# Mutants of a minibinder against an ArsR family transcriptional regulator

The target is an ArsR family transcriptional regulator from Actinomycetota.

Target sequence: MNNAEQLGEAAALLSAAADPIRLALLQQLADKGSSCVCDLQTQPPIPDNLLSYHLKVLRDCGLVIGERRGRWVDYSLTPDAIERLHQALPNPQTQGGEDK

Starting binder sequence: RKWMERLYDYAESYSDGEVEKMEKLKRKARAILAGEITDATTITTIVEEAASILQVPATPEDATAILAQFVAFTNFVVVLREFRRQ

All structures and binding effects described here, however plausible, are computed rather than measured.

## Q69L

Binder residue Q69, in helix 4, rests against target L7 and A10. Predicted affinity improves after Q69L, and this mutant becomes the incumbent, the best design so far. The leucine keeps A10 and trades L7 for A11, while binder F73 and V79 gain contacts with target L14 and P20, respectively. A nonpolar side chain probably suits this alanine-rich target helix better than an amide, which is costly to bury without a hydrogen-bond partner.

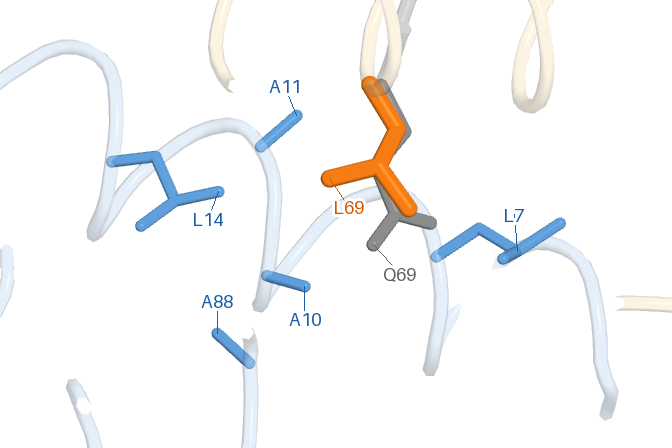
Q69L, with the old side chain in gray, the new one in orange and target L7, A10, A11, L14 and A88 in blue. Each close-up shows one of several predicted models, with close polar atoms joined by dashes; only those that persist from model to model count as bonds in the text.

## N75M

In binder helix 4, N75 only grazes target A18. Compared with the incumbent, the N75M mutant is predicted to bind about equally well, and it is set aside. Methionine makes the same marginal contact, so its greater hydrophobicity apparently finds little target surface to cover.

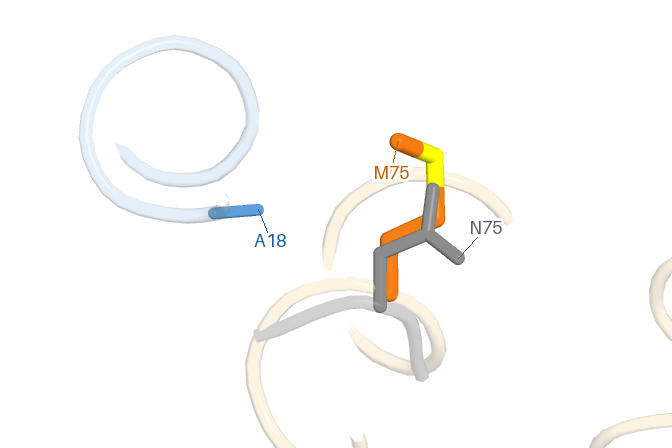
N75M beside target A18.

## K2H

K2, in binder helix 1, makes glancing contact with target D31. K2H leaves modelled binding essentially as it is and is not kept. The histidine has no stable contact with the target, which suggests that any attraction between the lysine and the aspartate contributes little.

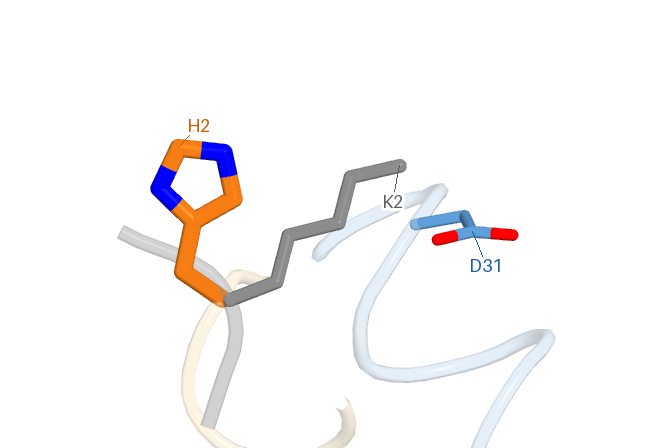
K2H shown with target D31.

## R1S

R1 sits in the loop at the binder's N terminus and has no lasting target contact. Introducing R1S raises predicted affinity, and the mutation joins Q69L in the incumbent. The serine brushes target A30 and D31. A small residue may let the terminus settle closer to the target, although such light contacts do not fully explain the gain.

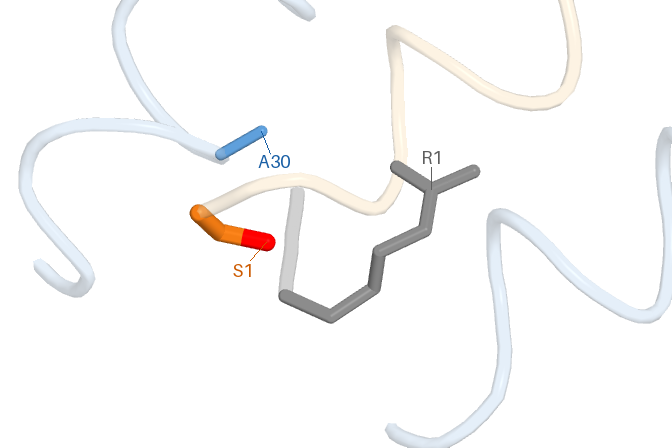
R1S near target A30, with the old binder superimposed on the new pose.

## M4N

M4, in binder helix 1, lies against target L23 and Q27. Put simply, the M4N mutant is expected to hold the target about as tightly as before, so methionine stays. Asparagine replaces the packing with a hydrogen bond to Q27, and the two kinds of interaction may be of similar value here.

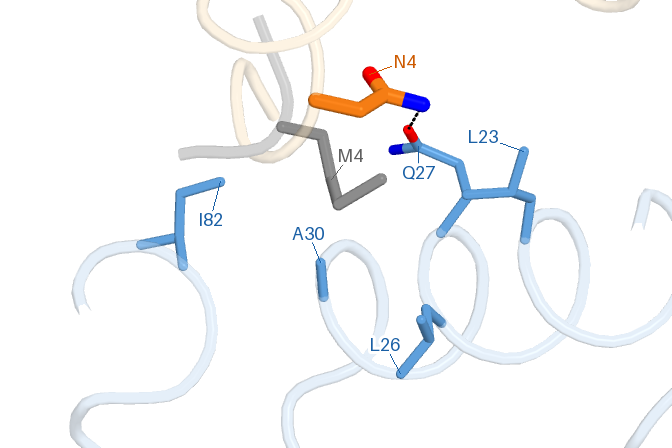
M4N among target L23, L26, Q27, A30 and I82.

## A65Y

A65, in binder helix 4, touches target L7. Computed affinity is essentially unchanged after A65Y, and the incumbent stands. The tyrosine reaches target A4 as well as L7. There seems to be room for a ring, but the extra contact brings no evident benefit.

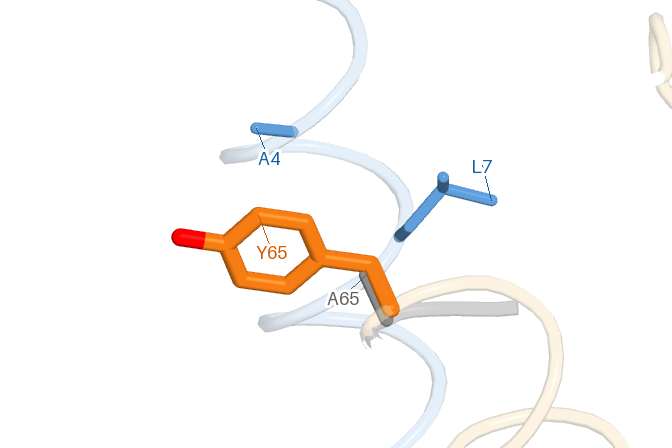
A65Y with target A4 and L7.

## F83L

Near the end of binder helix 4, F83 covers target L23 and A24. Set against the incumbent, the F83L mutant is judged equivalent in predicted binding and is not adopted. Leucine retains only L23, while binder A72 picks up target L14 and S15. Either these changes offset each other, or a smaller hydrophobic group on L23 is sufficient.

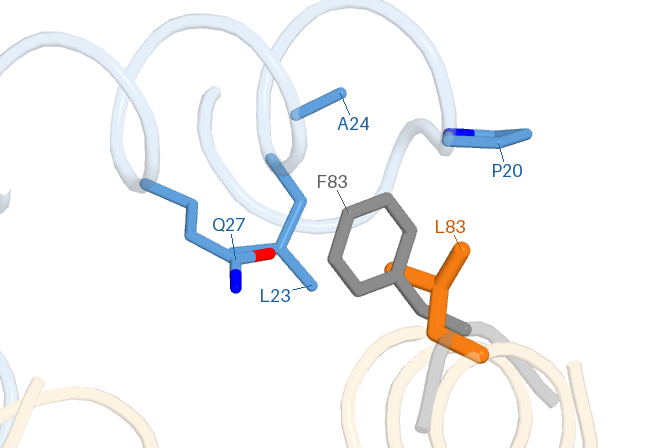
F83L with target P20, L23, A24 and Q27.

## F76W

F76, in binder helix 4, nestles among target L14, A17, A18 and L89. F76W makes no clear difference to modelled binding, and phenylalanine is retained. Tryptophan meets the same residues, so this nonpolar patch appears to accept the larger ring without rewarding it.

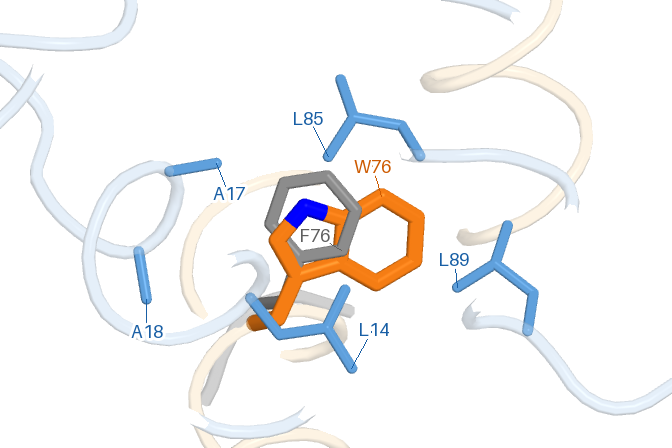
F76W among target L14, A17, A18, L85 and L89.

## E82R

E82 lies late in binder helix 4 and makes no persistent contact with the target. Introducing E82R keeps predicted affinity about where it was, and the mutation is not carried forward. Arginine also fails to engage the target, which probably explains why reversing the charge matters so little.

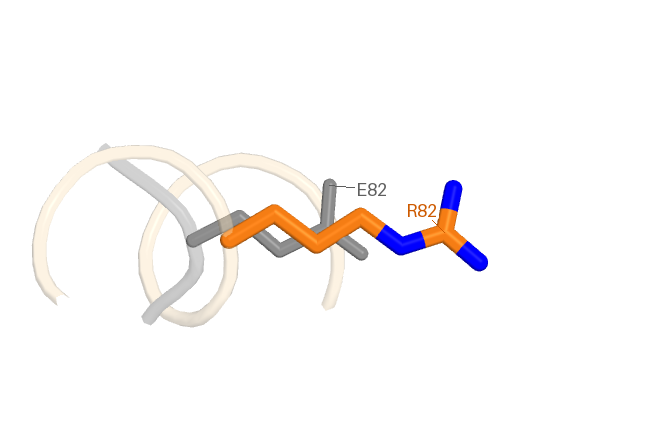
E82R, with no target residue close enough to be drawn.

## M4I

The incumbent still carries M4 in helix 1, against target L23 and Q27. In short, M4I is predicted to leave the binder's grip much the same, and the incumbent is unchanged. The shorter, branched isoleucine keeps Q27 but loses L23. As with M4N, contact with L23 from this position seems dispensable.

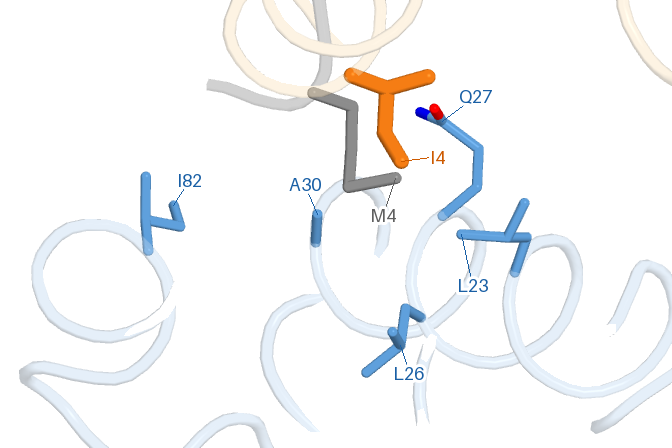
M4I among target L23, L26, Q27, A30 and I82.

## W3E

W3, in binder helix 1, leans on target I82. Predicted affinity is higher after W3E, making Q69L+R1S+W3E the incumbent. Glutamate still touches I82, and new contacts appear elsewhere: binder Y14 meets target P92, and binder A72 meets target L14 and S15. Removing the bulky ring may let the binder seat itself better. The new charge could also contribute, though no salt bridge from E3 to the target is seen.

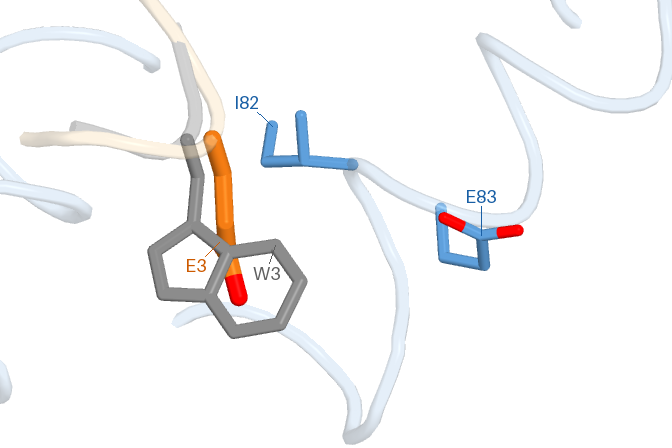
W3E beside target I82 and E83.

## D62L

D62, in binder helix 4, forms a hydrogen bond to target N3 and touches target L7. Weighed against the incumbent, the D62L mutant has comparable computed binding and is dropped. Leucine gives up the hydrogen bond and lies against target N3, A4 and L7, while the binder's own L7 gains target L85. The added packing may roughly repay the lost polar interaction.

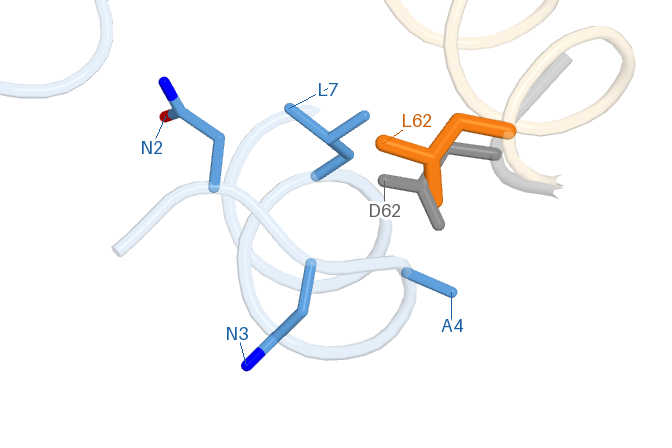
D62L with target N2, N3, A4 and L7.

## L69F

L69, introduced earlier in binder helix 4, contacts target A10 and A11. L69F leaves predicted binding about level, so leucine remains. The ring additionally reaches target L7, L14 and P90, and binder L7 gains target L85. However, binder Y10 loses its packing against target P90 and P92, and binder Y14 loses P92. Both nonpolar residues appear to suit position 69, with the wider reach of phenylalanine perhaps cancelled by these losses.

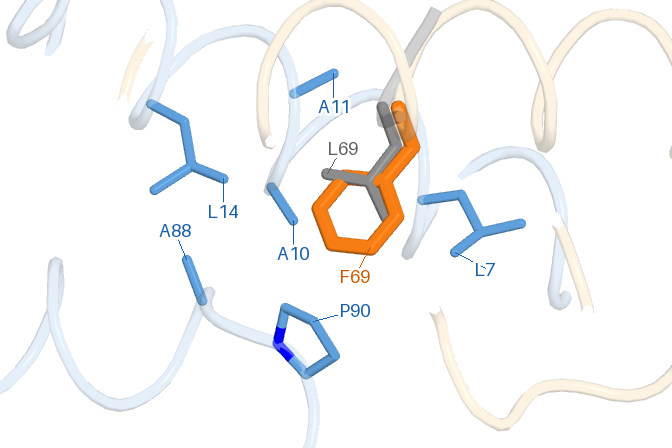
L69F among target L7, A10, A11, L14, A88 and P90.

## M4L

In the current incumbent, M4 of helix 1 touches target Q27, A30 and I82. In plain terms, the M4L mutant should stick about as well as before according to the prediction, and it is not retained. Leucine keeps Q27 and I82 but not A30. Binder L7 and D62 gain packing with target L85 and N3, respectively, while binder Y8 and Y14 lose packing with target Q27 and P92. These shifts may balance, consistent with a tolerant position.

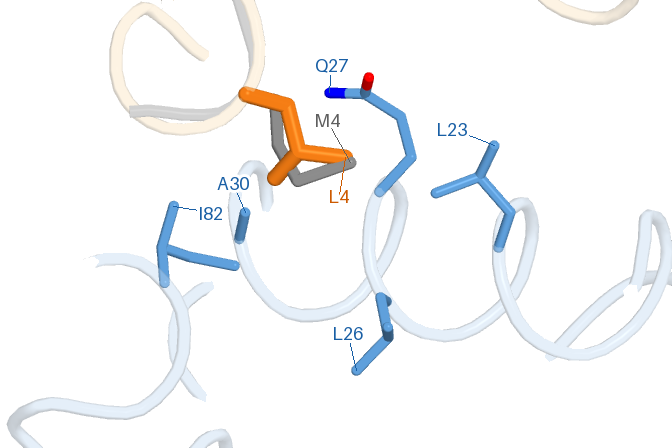
M4L among target L23, L26, Q27, A30 and I82.

## E18D

E18, in binder helix 2, rests against Q95 in the target's C-terminal loop. Introducing E18D preserves expected affinity, and the incumbent keeps glutamate. Aspartate has the same charge but is one methylene shorter and no longer holds a target contact. The contact with Q95 therefore seems to be worth little.

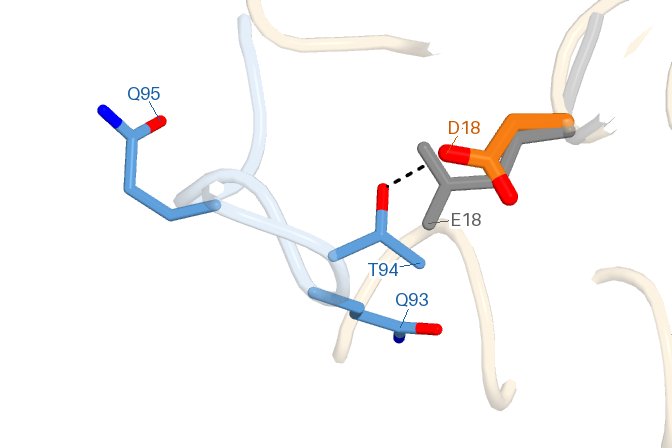
E18D with target Q93, T94 and Q95.

## F76L

F76, in binder helix 4, now contacts target L85 in addition to L14, A17, A18 and L89. Modelled affinity is about the same after F76L, which is not adopted. Leucine keeps L14, A17 and A18 but loses L85 and L89. Together with F76W, this suggests that hydrophobic side chains of quite different sizes can serve here.

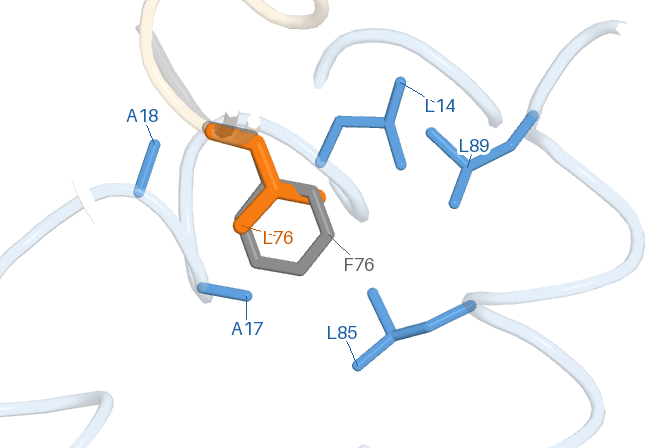
F76L among target L14, A17, A18, L85 and L89.

## Q69L+R1S+W3E

The best design overall carries Q69L+R1S+W3E. It is predicted to bind far better than the starting design, and its interface is modelled with confidence.

Final binder sequence: SKEMERLYDYAESYSDGEVEKMEKLKRKARAILAGEITDATTITTIVEEAASILQVPATPEDATAILALFVAFTNFVVVLREFRRQ

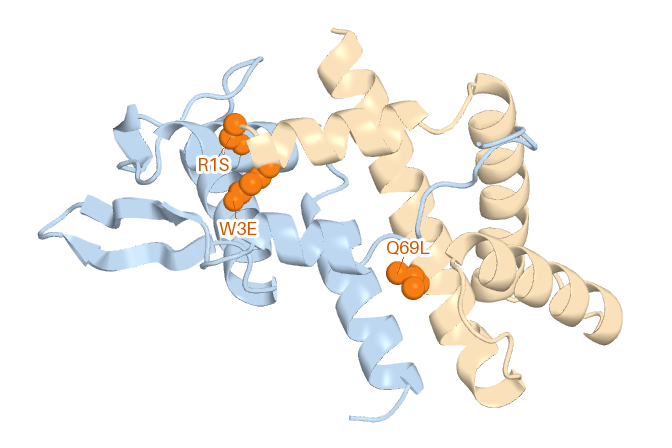
The final complex, with the target in pale blue, the binder in pale orange and the side chains that differ from the start as orange spheres.

The predictions favor a largely nonpolar face on binder helix 4. L69 and A72 cover the target helix from A10 to S15, F76 sits between that region and target L85 and L89, and V79, L80 and F83 converge on target L23. Leucine or phenylalanine is preferred to glutamine at position 69. Position 76 accepts leucine, phenylalanine or tryptophan, and position 83 accepts leucine or phenylalanine.

Binder helix 1 combines packing with polar contacts. Its L7 lies against target I82 and H86, R6 forms a salt bridge with target E83, and Y8 hydrogen-bonds to target Q27. Binder Y10 and the loop residue Q55 hydrogen-bond to the target backbone at P90 and N91, respectively. These residues are not varied, so their importance is inferred from the structure alone.

At the binder's N terminus, the predictions favor serine over arginine at position 1 and glutamate over tryptophan at position 3, whereas position 4 tolerates several side chains that reach target Q27. The choices to avoid are those bulky residues at positions 1 and 3 and the polar amide at 69. Larger or more hydrophobic side chains at 62, 65, 75 and 76 bring no predicted gain in the mutants tried, so extra contact alone is a poor guide to a better design.